# Designing an antibody Fv against chicken prolyl 3-hydroxylase 1

Target, prolyl 3-hydroxylase 1 (P3H1): SHLVCRTAIDEKQEGRSDNSHEVHVDNCILNAEALVCVKEPPAYTFRDYSAILYLNGDFEGGAFYFTELDAKTQTAEVQPQCGRAVGFSSGSENPHGVKAVTKGQRCAIALWFTL

Starting Fv, each chain numbered sequentially: VH: QVQLQQSGPRLVRPSQTLSLTCAISGDSVSSNSAAWSWIRQSPSRGLEWLGRTYYRSKWYNDYAVSVKSRITVNPDTSRNQFTLQLNSVTPEDTALYYCTTDYPEYWGFDYWGQGTLVTVSS VL: QSALTQPASVSGSPGQSITISCTGTSSDVGGYNYVSWYQQHPDKAPKVLLYRVSNRPSGVSSRFSGSKSGNTASLTISGLQAEDQADYHCSSYTSSSTYVFGGGTKLTVL

None of these binders was made or tested; all structures and outcomes are computed predictions.

## Heavy-chain Trp107 to Val; light-chain Gly31 to Tyr

Trp107 rests against target Ile29, Pro42 and Ala43, while Gly31 shares a backbone hydrogen bond with target Ala32. Would these swaps hurt the binder's grip?

Prediction: Yes, they would greatly weaken binding.

No reliable pose emerges. Valine may be too small, or tyrosine may crowd a tight backbone contact. The starting design remains the parent sequence, the best so far.

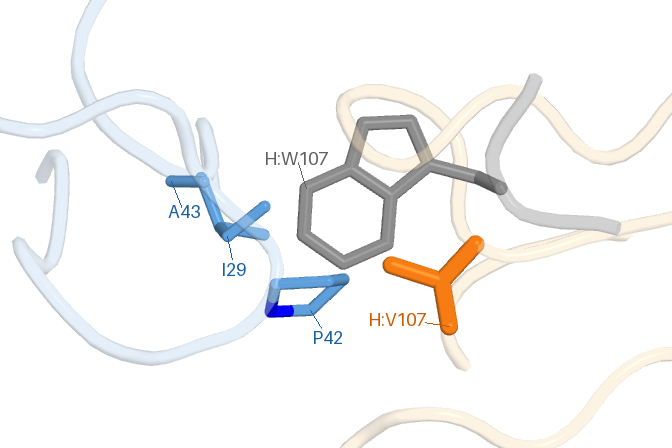
Heavy-chain Trp107 (gray) to Val (orange), with target Ile29, Pro42 and Ala43 (blue). The close-ups each come from a single predicted structure, whose polar contacts are dashed; the text follows the consensus of the predictions, so the two can differ.

## Light-chain Ser26 to Arg and Arg52 to Glu

Ser26 has no lasting target contact, and Arg52 lies against target His24. Would this pair be a step backward?

Prediction: No, a step forward.

Arg26 reaches target Glu33, while Glu52 grazes target His21, Glu22 and His24. Attraction between arginine and the target's glutamate may help, though neither swap is isolated here. Both join the parent sequence.

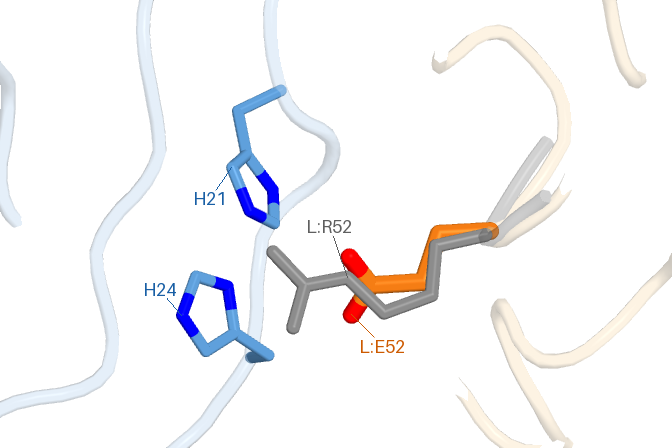
Light-chain Arg52 to Glu, with target His21 and His24.

## Light-chain Asn55 to Tyr and Arg56 to Glu

Asn55 brushes target Arg6, Ser20 and His21; Arg56 sits near the similarly positive target Arg6 and Arg16. Should this variant count as a downgrade?

Prediction: Yes, a large downgrade.

Tyr55 meets target Val4 and His21, but Glu56 hardly reaches target Arg6. Heavy-chain contacts with target Pro42 and Tyr44 give way to neighboring ones, which may explain the loss better than the local changes do.

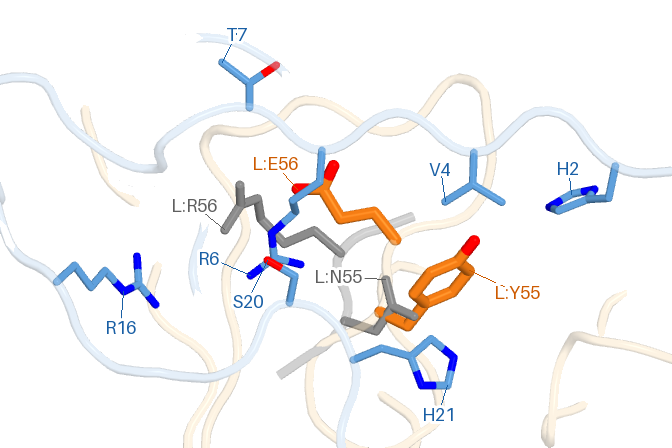
Light-chain Asn55 to Tyr and Arg56 to Glu, with target Val4, Arg6, Arg16 and His21.

## Light-chain Val53 to Thr

Val53 leans on target Glu22. With threonine here, would binding get stronger?

Prediction: No, it would stay about the same.

The similarly sized threonine only skims that glutamate; new light-chain contacts with target Arg6 and Arg16 may compensate. The parent sequence keeps valine.

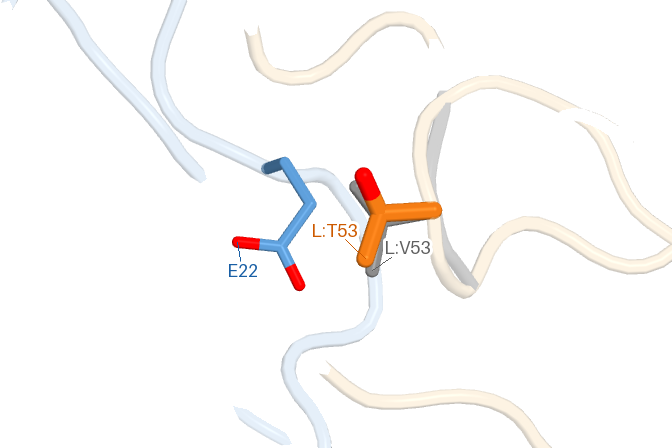
Light-chain Val53 to Thr, with target Glu22.

## Light-chain Arg26 to Ser and Gly31 to Ser

Arg26 touches target Glu33, and Gly31 hydrogen-bonds to target Ala32. Is this variant stronger or weaker than the parent sequence?

Prediction: Neither, about on par.

Both contacts survive, probably explaining the tie, and Ser31 adds a hydrogen bond to target Asn31. The charge of Arg26 looks dispensable here. Neither swap is kept.

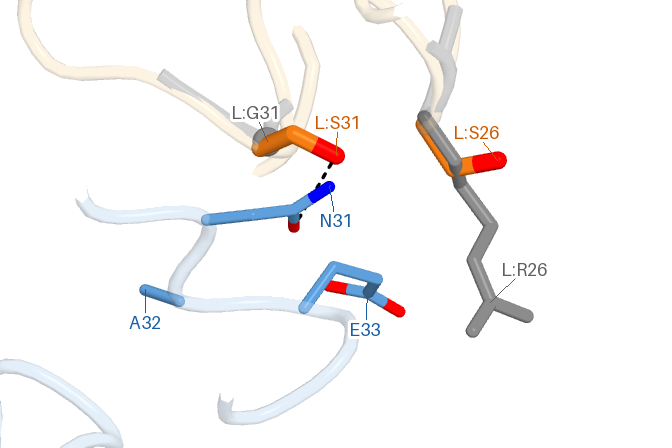
Light-chain Gly31 to Ser and Arg26 to Ser, with target Asn31, Ala32 and Glu33.

## Light-chain Arg56 to Lys

Arg56 faces target Arg6 and Arg16. Would lysine loosen the binder's grip?

Prediction: Yes, slightly.

Lysine leaves a positive charge beside target Arg16, so repulsion presumably persists, and light-chain Val53 slips off target Glu22.

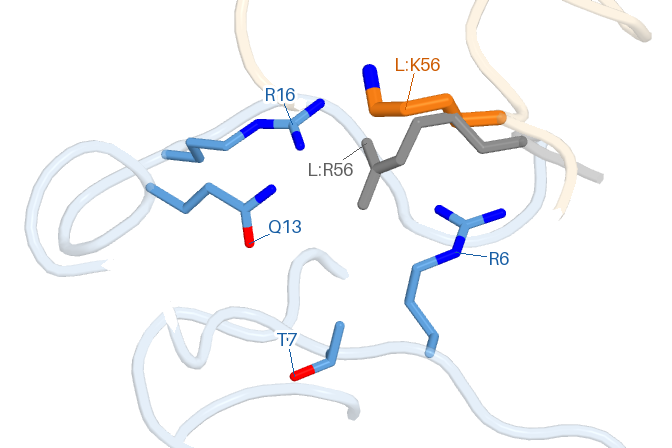
Light-chain Arg56 to Lys, with target Arg6 and Arg16.

## Light-chain Arg26 to Ser, Asn55 to Tyr and Ser97 to Arg

Arg26 meets target Glu33, Asn55 grazes target Arg6, Ser20 and His21, and Ser97 has no stable partner. Would these swaps set the binder back?

Prediction: No, more like standing still.

Arg97 forms a salt bridge with target Glu40 and a hydrogen bond to target Pro41's backbone, while Ser26 and Tyr55 make only faint contact. Lost packing around target Glu22 and Glu33 may offset the gains. The parent sequence stands.

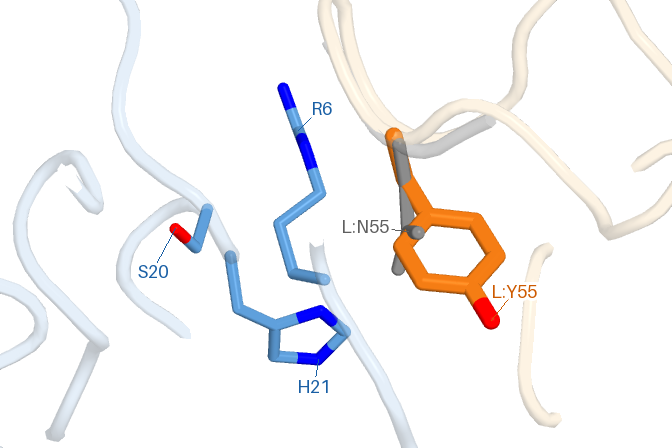
Light-chain Asn55 to Tyr, with target Arg6, Ser20 and His21.

## Heavy-chain Tyr111 to Ile; light-chain Arg56 to Glu and Ser97 to Lys

Neither Tyr111 nor Ser97 steadily touches the target, and Arg56 still lies near target Arg6 and Arg16. Is this variant a downgrade?

Prediction: No, an upgrade.

Glu56 forms a salt bridge with target Arg16. Lys97 forms another with target Glu40 and hydrogen-bonds to target Pro41's backbone, while Ile111 finds no partner. Matching opposite charges plausibly helps, but Glu56 also appeared in a much poorer variant, without its salt bridge, so context seems to matter. All three swaps carry forward.

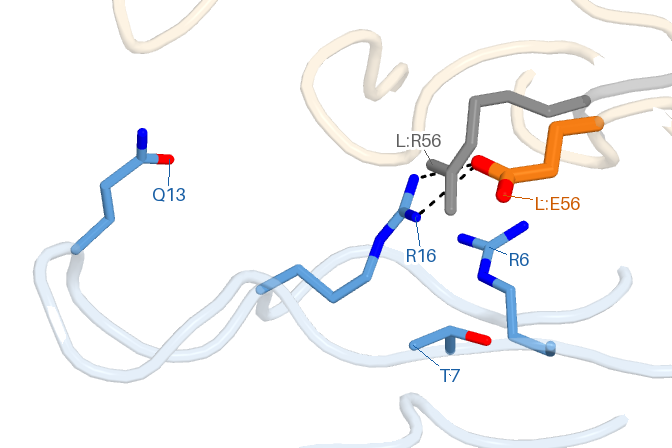
Light-chain Arg56 to Glu, with target Arg6 and Arg16.

## Heavy-chain Ser33 to Tyr; light-chain Arg26 to Ser and Val53 to Thr

Ser33 holds target Tyr44 through packing and a backbone hydrogen bond. Arg26 now only brushes target Glu33, and Val53 rests on target Glu22. Would these swaps strengthen binding?

Prediction: No, it would weaken instead.

Tyr33 keeps serine's contacts and adds target Phe46; Ser26 and Thr53 touch only lightly. Heavy-chain Glu105 loses target Arg47 and Trp112, and heavy-chain Trp107 loses target Pro42, perhaps because the added bulk displaces their loop.

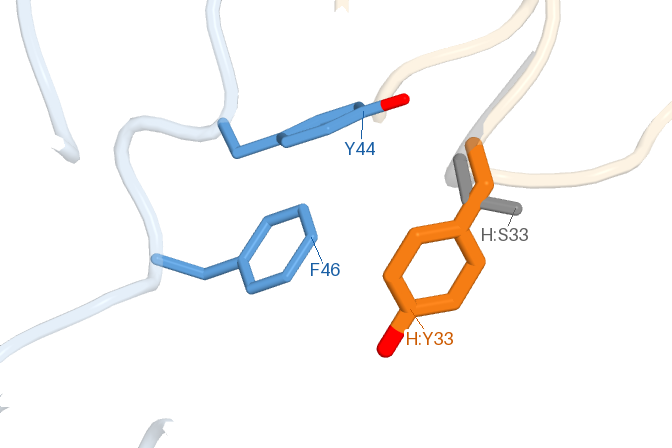
Heavy-chain Ser33 to Tyr, with target Tyr44 and Phe46.

## Light-chain Val53 to Thr and Asn55 to Tyr

Val53 contacts target Glu22, while Asn55 skims target Arg6, Ser20 and His21. Does this pair make a stronger or weaker binder?

Prediction: Weaker.

Tyr55 settles against target His21, but Thr53 scarcely reaches target Glu22. Heavy-chain Glu105 switches its salt bridge from target Arg47 to Arg6, suggesting that the cost extends beyond the swapped loop.

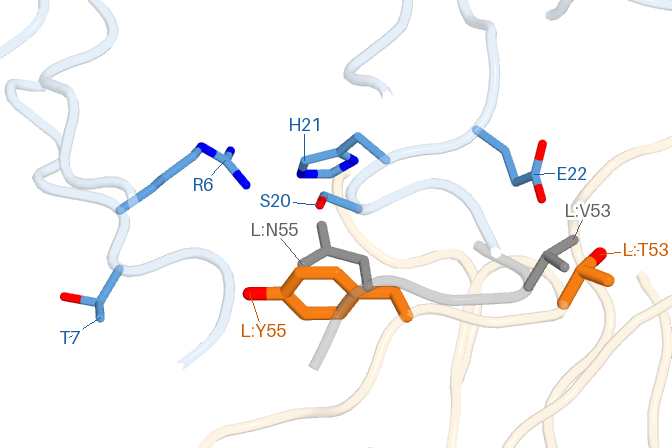
Light-chain Asn55 to Tyr and Val53 to Thr, with target Arg6, His21 and Glu22.

## Heavy-chain Tyr60 to Ile; light-chain Tyr34 to Trp and Asn55 to Ser

Tyr60 lies against target Pro41. Tyr34 grazes target His24 and Cys28 through Leu30, and Asn55 sits loosely by target His21. Would this variant hurt the grip?

Prediction: Yes, severely.

The pose shifts: Ile60 loses contact, Trp34 meets target Pro42, and Ser55 hydrogen-bonds to target His21. Aromatic rings pack well against proline, so removing one while enlarging another may unseat the heavy chain.

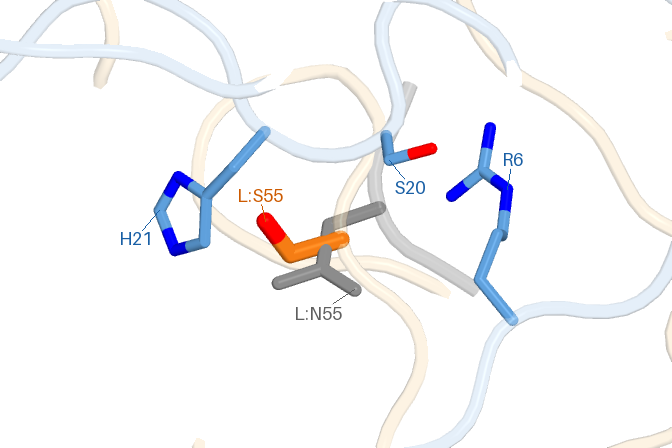
Light-chain Asn55 to Ser, with target Arg6, Ser20 and His21.

## Heavy-chain Ser33 to Glu, Thr100 to Ala and Tyr103 to Trp; light-chain Asn55 to Tyr

Ser33 holds target Tyr44, which Tyr103 merely brushes. Thr100 has no lasting contact, and Asn55 skims the target around His21. Would these swaps be a step backward?

Prediction: No, a small step forward.

The three heavy-chain positions keep their contact patterns, while Tyr55 spans target Val4 and His21. That extra packing may help, though tyrosine here has also accompanied neutral and worse outcomes. All four swaps join the parent sequence.

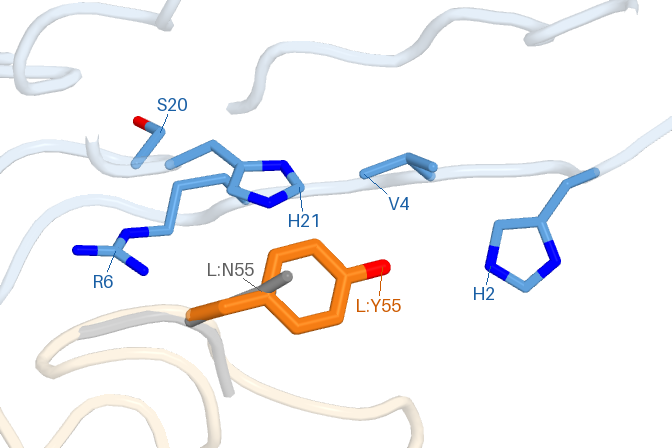
Light-chain Asn55 to Tyr, with target Val4 and His21.

## Heavy-chain Trp107 to Phe; light-chain Glu56 to Trp

Trp107 covers target Ile29, Pro42 and Ala43, and Glu56 pairs with target Arg16. Should we consider this variant a downgrade?

Prediction: Yes, a downgrade.

Phe107 reaches only target Ile29. Trp56 lies against target Gln13 and Arg16 but cannot form a salt bridge. The smaller ring, the missing charge or both could be responsible.

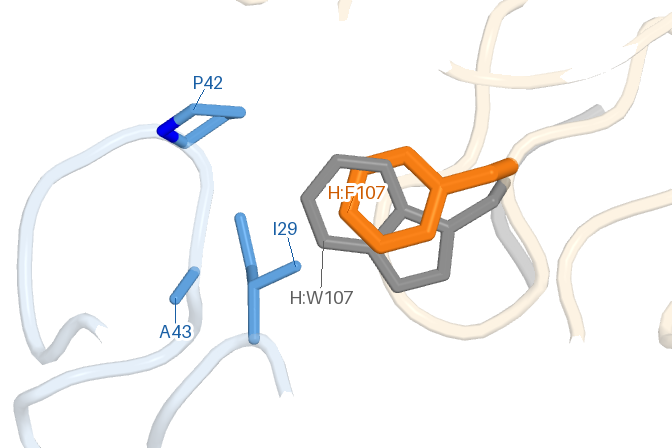
Heavy-chain Trp107 to Phe, with target Ile29, Pro42 and Ala43.

## Heavy-chain Arg56 to Val

This arginine rests against target Pro41. If the binder carried valine, would binding get stronger?

Prediction: No, it would weaken sharply.

Val56 makes no stable contact, heavy-chain Glu33 loses target Tyr44, and heavy-chain Arg52 loses target Pro42. Arginine's long side chain probably helps seat this whole target loop, so it matters beyond its own contact.

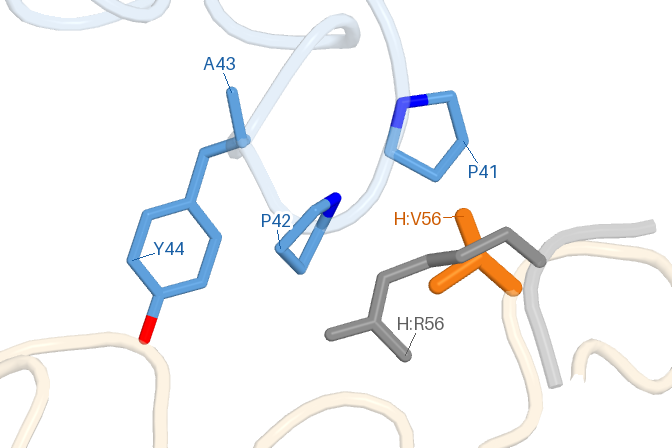
Heavy-chain Arg56 to Val, with target Pro41, Pro42 and Tyr44.

## What the target wants from a binder

The best design, predicted to bind far better than the start, carries heavy-chain Glu33, Ala100, Trp103 and Ile111 with light-chain Arg26, Glu52, Tyr55, Glu56 and Lys97.

Its sequence: VH: QVQLQQSGPRLVRPSQTLSLTCAISGDSVSSNEAAWSWIRQSPSRGLEWLGRTYYRSKWYNDYAVSVKSRITVNPDTSRNQFTLQLNSVTPEDTALYYCATDWPEYWGFDIWGQGTLVTVSS VL: QSALTQPASVSGSPGQSITISCTGTRSDVGGYNYVSWYQQHPDKAPKVLLYEVSYEPSGVSSRFSGSKSGNTASLTISGLQAEDQADYHCSSYTSSKTYVFGGGTKLTVL

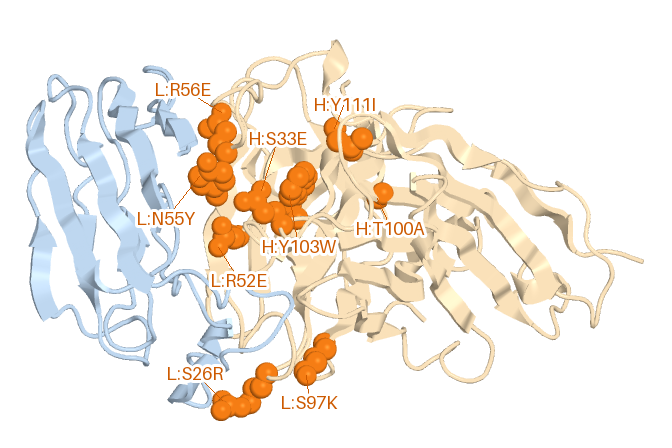
The final complex, with the target pale blue, the binder pale orange and changed side chains as orange spheres.

The predictions favor large heavy-chain side chains around target Pro41 through Tyr44: a long arginine at 56, aromatic Tyr54 and Tyr60, and Trp107, which also reaches target Ile29. Heavy-chain Glu105 adds a salt bridge to target Arg47.

On the light chain, they favor complementary charges, with Glu56 facing target Arg16 and Lys97 facing target Glu40, alongside Glu52 near target His21 and a small residue at 31. These preferences come from combined swaps, and the value of light-chain Tyr55 appears to depend on context.

They argue against shortening heavy-chain Arg56 and, less directly, against shrinking heavy-chain Tyr60 or Trp107. They also disfavor combinations that gain a local contact while loosening the heavy chain's hold on the target's proline loop.